# Substitutions in a nanobody against a head-tail joining protein

The target was a head-tail joining protein from Rhodanobacteraceae: MTTAAPEFNALDDELFGEFAEQCSIVRGTDAPVITRCLVDDGAQTLGQHGRIIGNKRVLTFIKSEWSPARADQITVRGAMRKVDEILIDDGYTVQAVMHG

The starting nanobody, numbered sequentially along its chain, was: QVQLQESGGGLVQPGGSLRLSCAASGSSFIILFAGWYRQAPGKQREPVAISLSEGTAHYAEPVKGRFTISRDNAQNKVYLQMNSLKPEDTAVYYCWLLVLGGTSISWGQGTQVTVSS

Predicted starting complex, target first:
């Protein structure tokens, strides 16, 4: 049981267990992987000069469970999209921006 | 290091509303995720809400439709608007943050919410 003191983890398994969604991942010709991720469909993509030019799906993974890479095919919420770029990788948490 | 201070708790009747605030301070930081936990006496703490960005939030099932998390990245504040409160919402509510490049979740000391006639 976690106390009030700070924990030494980037994300708590409890938080991921509550809010993450199941996804399936295909990398090249490898067997599909079932894992979990946090889904942000409201992330804004900024163009030149800071104007909003679209929204991208951003997925967050616990790195030890999955470390996404460009071109991974990830299905979540019934839609497959490919990883466009890795936005954040701090050694514990990895965020990927998906192709539209 | 980020330090968090919650406020806005109190005693309220069923059906009432409260707005919790969380002020984050410390060296320069960027909030990645923010959220709220709660812990009632004799129970394990449980997640309440998470803000993935200023535009995206998720909620635990017992609070969906009644609670709204928001955040102000410019002022490093996180809020929880709690409406239609029920006795089951009685708990200590803890704010938490994960900052970019951080190795752990930072969290505060909590604020008591009591819903009772």
């Amino acid at each position: 049981m976690t106390t009030a003191a700070p924990e030494f983890n980037a994300l708590d398994d409890e938080l991921f267990g509550e809010f993450a969604e199941q996804c399936s991942i295909v990398r090249g010709t490898d067997a599909p992987v079932i894992t979990r991720c946090l889904v942000d469909d409201g992330a804004q993509t900024l163009g030149q000069h800071g104007r909003i030019i679209g929204n991208k799906r951003v997925l967050t993974f616990i790195k030890s469970e999955w470390s996404p890479a460009r071109a991974d095919q990830i299905t979540v919420r019934g839609a497959m999209r490919k990883v466009d770029e890795i936005l954040i990788d701090d050694g514990y948490t990895v965020q990927a921006v998906m192709h539209g | 290091q980020v330090q968090l201070q919650e406020s806005g708790g109190g005693l309220v009747q069923p059906g009432g509303s409260l707005r919790l605030s969380c002020a984050a301070s410390g060296s320069s930081f960027i909030i990645l995720f923010a959220g709220w936990y709660r812990q009632a006496p004799g129970k394990q703490r449980e997640p309440v809400a998470i803000s993935l960005s200023e535009g995206t939030a998720h909620y635990a099932e017992p609070v969906k439709g009644r609670f709204t998390i928001s955040r102000d990245n410019a002022q490093n504040k996180v809020y929880l608007q709690m409406n239609s409160l029920k006795p089951e919402d009685t708990a200590v509510y803890y704010c938490w943050l994960l900052v970019l490049g951080g190795t752990s979740i930072s969290w505060g000391q909590g604020t008591q919410v009591t819903v009772s006639s």

All structures and outcomes here were computed rather than measured, and real binding may differ.

## I50W

Honestly, the I50W mutant looked like a step backward in the prediction. In the starting design, which served as the baseline, I50 in the binder's CDR2 rested against target F19. The mutant could not be placed reliably on the target, so its contacts were unknown, but tryptophan may have fitted poorly where a compact aliphatic side chain had sat.

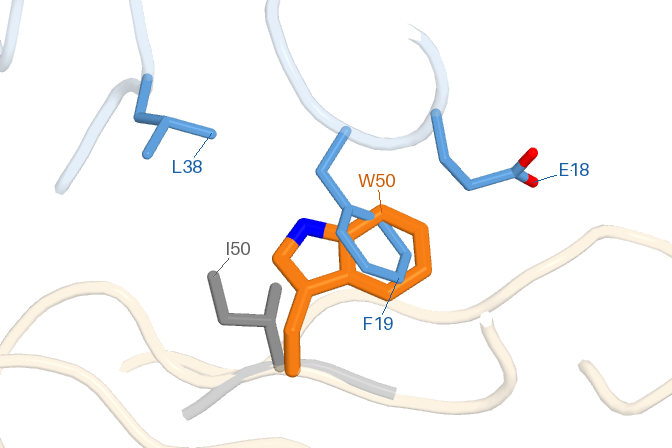
I50W overlaid on the baseline pose, with the old side chain gray, the new one orange, and target E18, F19 and L38 blue. The close-ups each come from a single predicted structure, whose polar contacts are dashed; only those that persist from model to model count as bonds in the text.

## L52I and G102E

Together, L52I and G102E were a predicted loss for binding. Binder L52 in CDR2 had lain against target L38 and D40, while G102 in CDR3 had no stable partner. No dependable complex emerged, and either the shifted branching of isoleucine or the replacement of a flexible glycine by an acid could have been responsible.

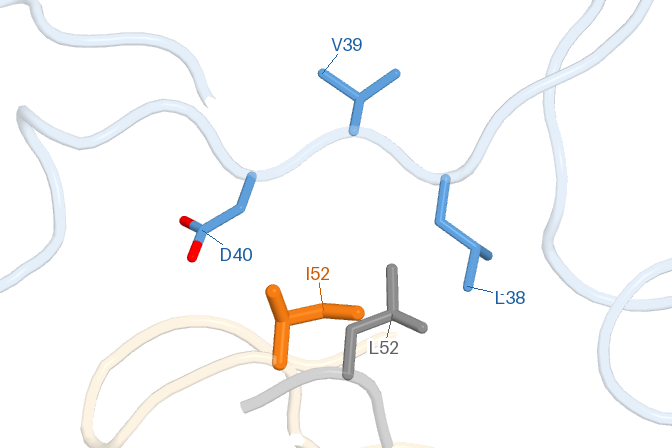
L52I beside target L38, V39 and D40.

## W96V

The W96V variant showed reduced predicted binding to the target. The ring of W96 in CDR3 had covered target L15, on a helix. The mutant's placement was uncertain, but valine was plausibly too short to reach that hydrophobic surface.

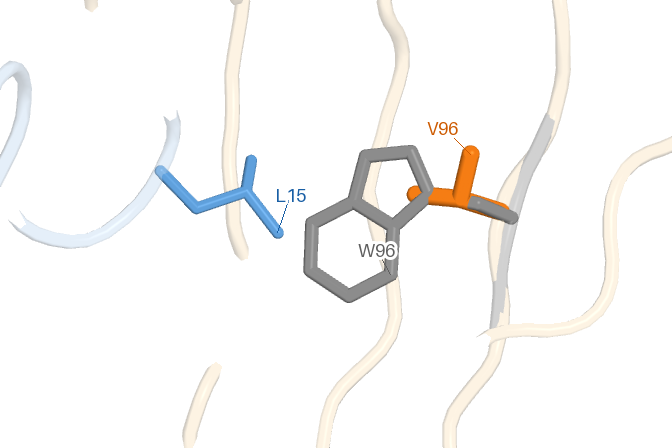
W96V overlaid on the baseline pose near target L15.

## I50V, S53N and T56Y

Modelled binding deteriorated after the CDR2 substitutions I50V, S53N and T56Y. Binder I50 had touched target F19, S53 and T56 had hydrogen-bonded to target D40, and T56 also to the backbone of target G42. A bulky tyrosine may have disturbed this close polar fit, though without a reliable structure no single substitution could be blamed.

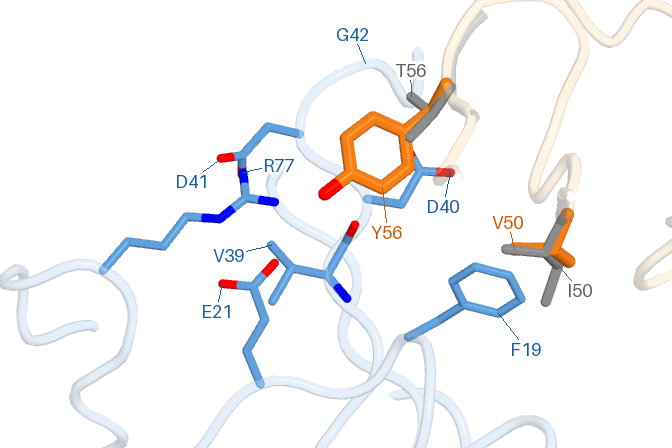
T56Y and I50V overlaid on the baseline pose near target F19, D40 and G42.

## I50F

Carrying I50F, the binder was expected to bind worse than the baseline. Phenylalanine could in principle stack on target F19, the partner of binder I50, but no convincing arrangement was found. Taken with I50W, this suggested that shape mattered here beyond hydrophobicity alone.

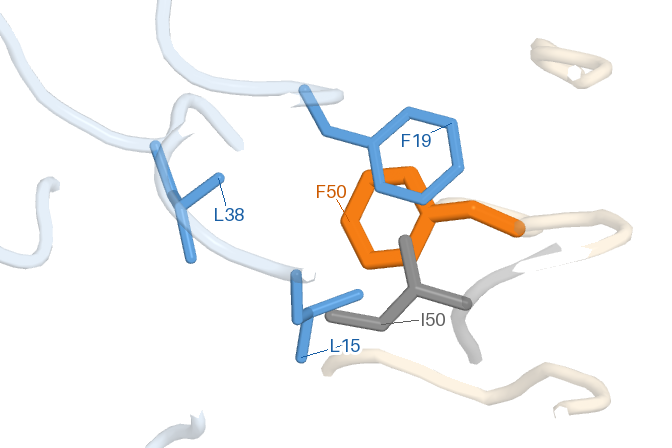
I50F beside target L15, F19 and L38.

## F33N, Y59S and L98Y

The mutant with F33N, Y59S and L98Y looked like a setback in the model. F33 in CDR1 had pressed against target L38 and T60, whereas binder Y59 only grazed target F19 and L98 in CDR3 had no lasting contact. The new contacts were unresolved. Trading the ring at 33 for a small polar amide was a plausible cause, but was not tested alone.

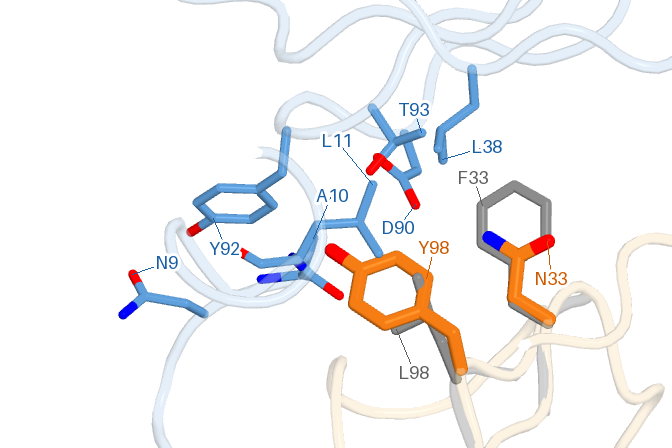
L98Y and F33N overlaid on the baseline pose near target L11, L38, D90 and Y92.

## S53I, Y59F and L100E

Combining S53I, Y59F and L100E was a loss for computed binding, and left no trustworthy pose. Isoleucine lacked the hydroxyl that suited binder S53 to target D40, and glutamate put a charge where L100 in CDR3 had met hydrophobic target I88. Either seemed costlier than the mild change at peripheral Y59, though their effects were not separated.

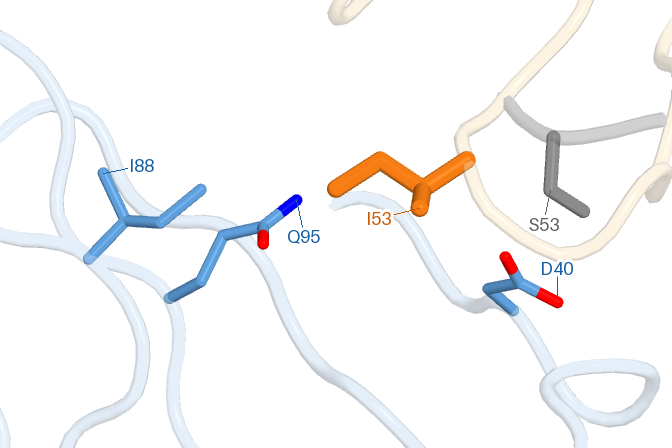
S53I overlaid on the baseline pose, with target D40, I88 and Q95.

## S53K, T56K and S104Q

The variant with S53K, T56K and S104Q showed weaker modelled binding. Binder S53 and T56 had hydrogen-bonded to target D40, and S104 in CDR3 had touched target F8. Lysines would complement the aspartate's charge, yet no clear binding mode appeared, perhaps because their long chains could not reproduce the short-range bonds.

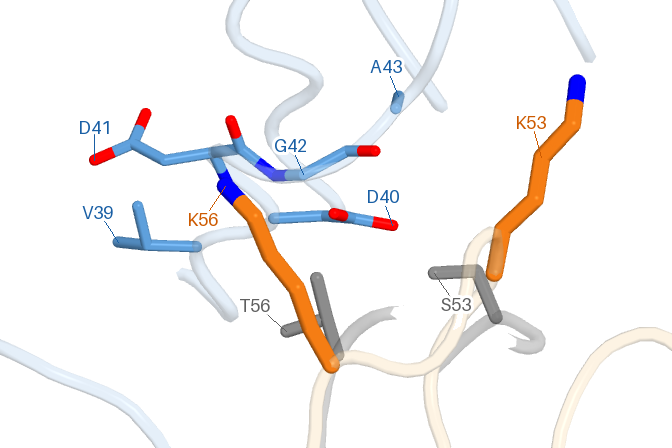
T56K and S53K overlaid on the baseline pose near target D40, D41 and G42.

## L52F and S53R

Predicted binding declined after L52F and S53R. Both enlarged CDR2 where binder L52 had fitted against target L38 and D40, and S53 had bonded to that same aspartate. Crowding was a reasonable inference, although the mutant's position on the target stayed uncertain.

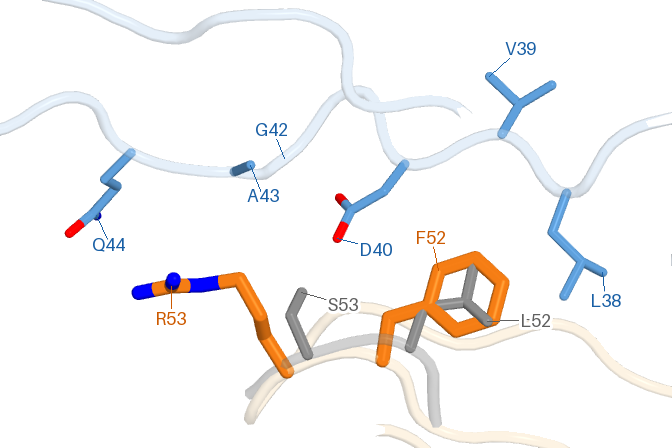
S53R and L52F overlaid on the baseline pose near target L38, D40 and Q44.

## L52F

With L52F alone, the binder was also predicted to bind worse than the baseline, again without a reliable pose. Phenylalanine thus sufficed for a loss, leaving the effect of S53R open. The surface formed by target L38 and D40 apparently suited leucine better than a flat, rigid ring.

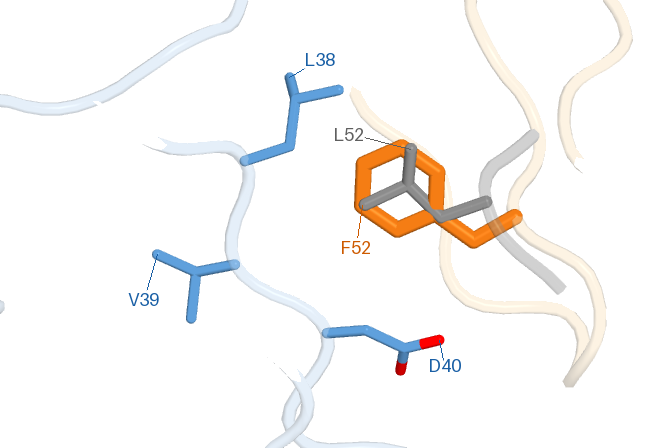
L52F overlaid on the baseline pose near target L38, V39 and D40.

## I50Y, H58R and G102S

Frankly, the mutant with I50Y, H58R and G102S looked like a step down in predicted binding. In CDR2, I50 and H58 had both touched target F19, and H58 had hydrogen-bonded to the backbone of target V39. Binder G102 had no regular contact to lose. The new interface was undefined, and although the result matched the other aromatics at 50, the accompanying substitutions may have contributed.

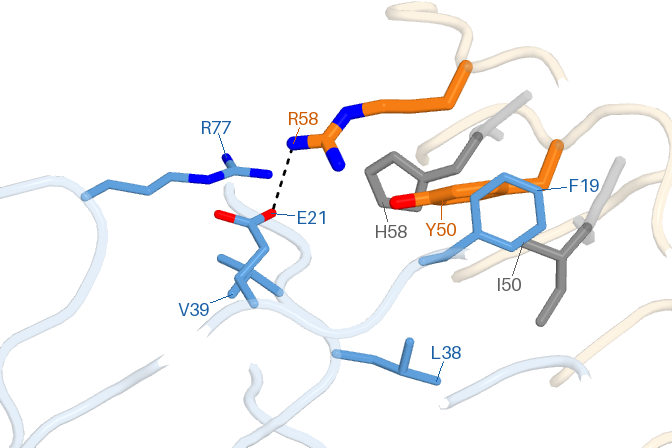
H58R and I50Y beside target F19, E21, V39 and R77.

## H58Y and T103H

The pair H58Y and T103H was a large predicted gain for binding. Binder Y58 kept histidine's contacts with target F19 and the V39 backbone, and added a hydrogen bond to target R77. In CDR3, T103 had leaned on target F8 and Y92. Its replacement kept Y92, gave up F8 and hydrogen-bonded to target D12 and T93.

Both longer side chains seemed to combine packing with access to new polar partners, so neither could take sole credit. This mutant replaced the starting design as the baseline.

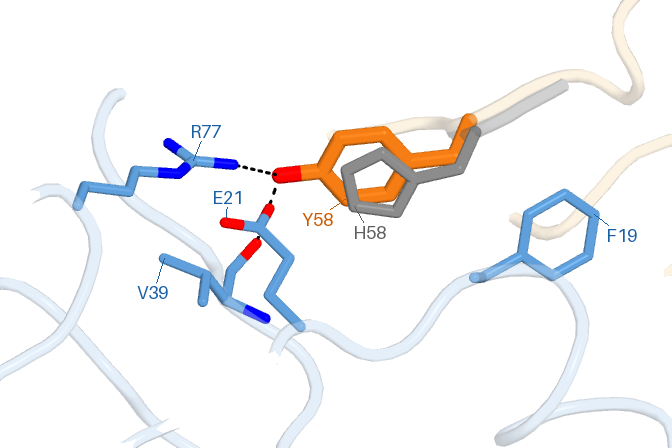
H58Y beside target F19, E21, V39 and R77.

## S53Y, T56R and Y59V

The variant with S53Y, T56R and Y59V showed sharply reduced computed binding and could not be positioned with confidence. Binder S53 and T56 had bonded to target D40, while Y59 merely brushed target F19. Once more, large replacements beside D40 accompanied a loss, suggesting limited room there.

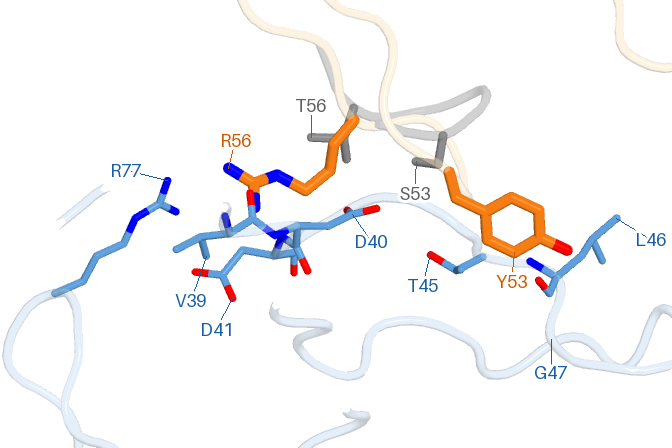
T56R and S53Y overlaid on the baseline pose near target V39, D40 and D41.

## L52I and Y59D

Modelled binding deteriorated greatly after L52I and Y59D, and no credible complex remained. Isoleucine may have spoiled the fit of binder L52 against target L38 and D40, while aspartate introduced a charge near target F19. L52I had now appeared in two losses, neither of which isolated it.

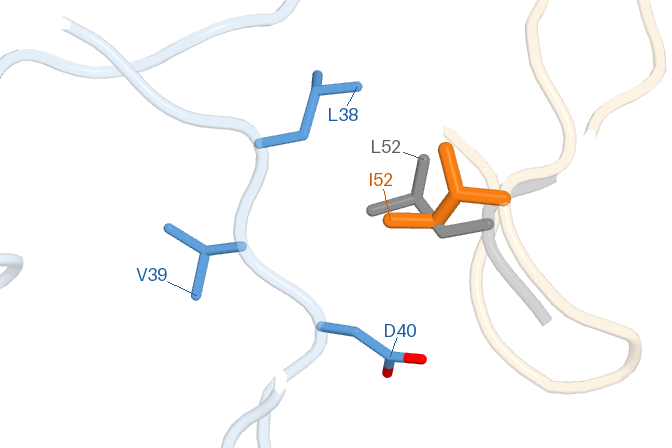
L52I beside target L38, V39 and D40.

## L32Y

Carrying L32Y, the binder was expected to bind far worse than the baseline. L32 in CDR1 had rested on target T93. Tyrosine retained that contact, added a hydrogen bond to it and reached target I88 and Q95. These richer contacts did not explain the loss, and the baseline stayed unchanged.

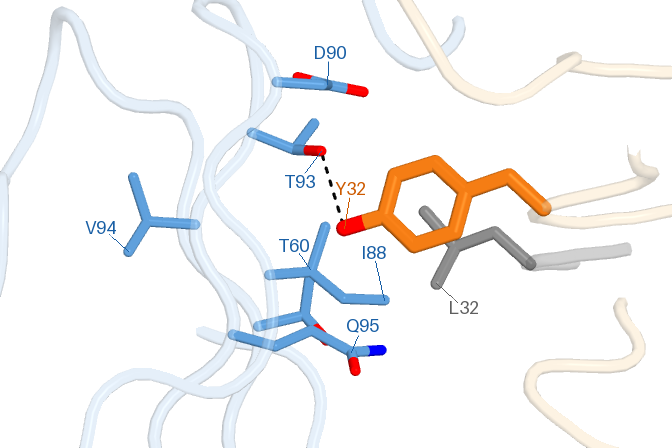
L32Y beside target I88, T93 and Q95.

## L32Y, E54G and W96F

Honestly, the mutant with L32Y, E54G and W96F looked like an improvement in the prediction. Binder Y32 exchanged leucine's contact with target T93 for I88 and Q95, hydrogen-bonding to the latter. E54 in CDR2 had lacked a steady partner, whereas G54 bonded through its backbone to target D40. Binder F96 preserved tryptophan's contact with target L15.

Elsewhere, binder I30 gained contact with target G50, binder I50 reached target L15, and framework R45 formed a salt bridge with target E7. Hydrogen bonds from binder S53 to target D40 and from binder Y58 to target R77 disappeared.

Since L32Y alone had fared badly, the gain presumably depended on one or both companions. Glycine may have eased repulsion near target D40 and let the loop approach it. All three substitutions entered the baseline.

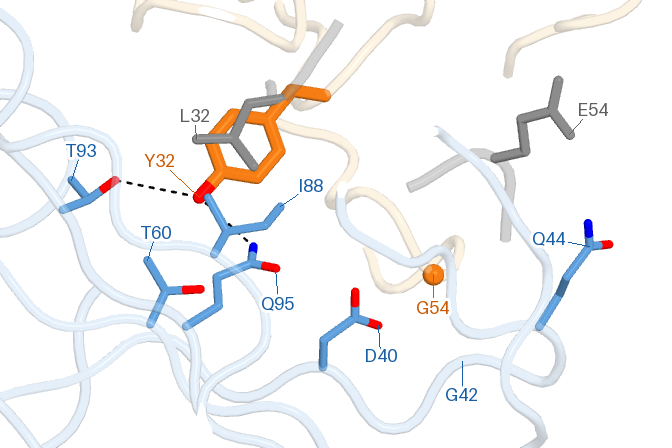
L32Y and E54G beside target D40, I88, T93 and Q95.

## L98R

L98R was a predicted gain for binding. L98 in CDR3 had made no persistent contact, but arginine lay against target D12 and formed salt bridges with both D12 and D90. Its long, positively charged side chain apparently suited this acidic pair, outweighing the lost bridge between binder R45 and target E7. The substitution was kept.

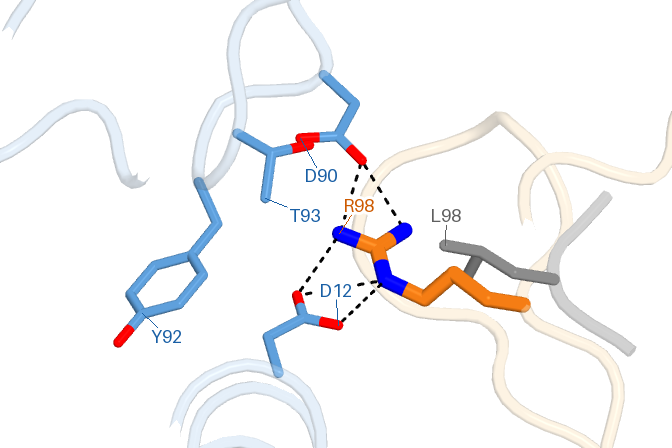
L98R beside target D12, D90, Y92 and T93.

## What the predictions favored

The best design carried L32Y, E54G, H58Y, W96F, L98R and T103H. It had a confidently modelled interface and was predicted to bind far better than the starting nanobody.

Its sequence was: QVQLQESGGGLVQPGGSLRLSCAASGSSFIIYFAGWYRQAPGKQREPVAISLSGGTAYYAEPVKGRFTISRDNAQNKVYLQMNSLKPEDTAVYYCFLRVLGGHSISWGQGTQVTVSS

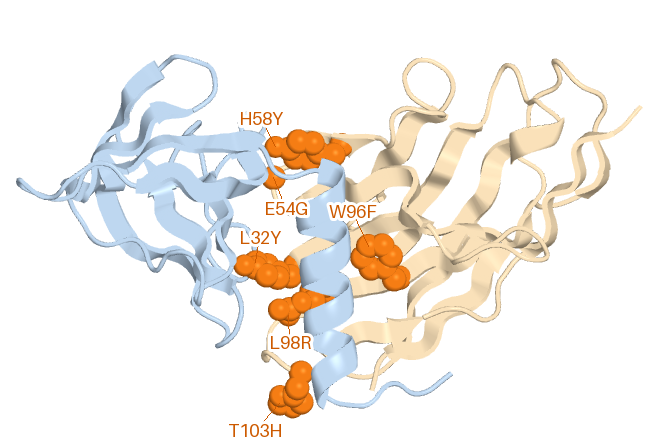
The final complex, with the target pale blue, the binder pale orange and the substituted side chains as orange spheres.

The predictions favored hydrophobic cover for the target's helical F8, L11, L15 and F19, supplied largely by binder Y37, P47, I50, F96, I105 and W107. Isoleucine suited position 50, and an aromatic ring suited 96. On the target's strands, binder F33 and L52 covered L38, while binder L100 and Y32 covered I88, although Y32 was favored only alongside G54 and F96.

Around this core, the preferred side chains answered the target's acids. Small binder residues G54 and T56 hydrogen-bonded to target D40, and R98 bridged target D12 and D90. Binder Y58 and H103 were favored as a pair, with Y58 finally bonding to target E21 and the V39 backbone, and H103 resting on target F8.

The predictions argued against aromatics at binder position 50, phenylalanine at 52 and valine at 96. Less directly, since the evidence came from combined substitutions, they also discouraged bulky residues at 53 and 56, even positively charged ones, and polar replacements for F33 or L100.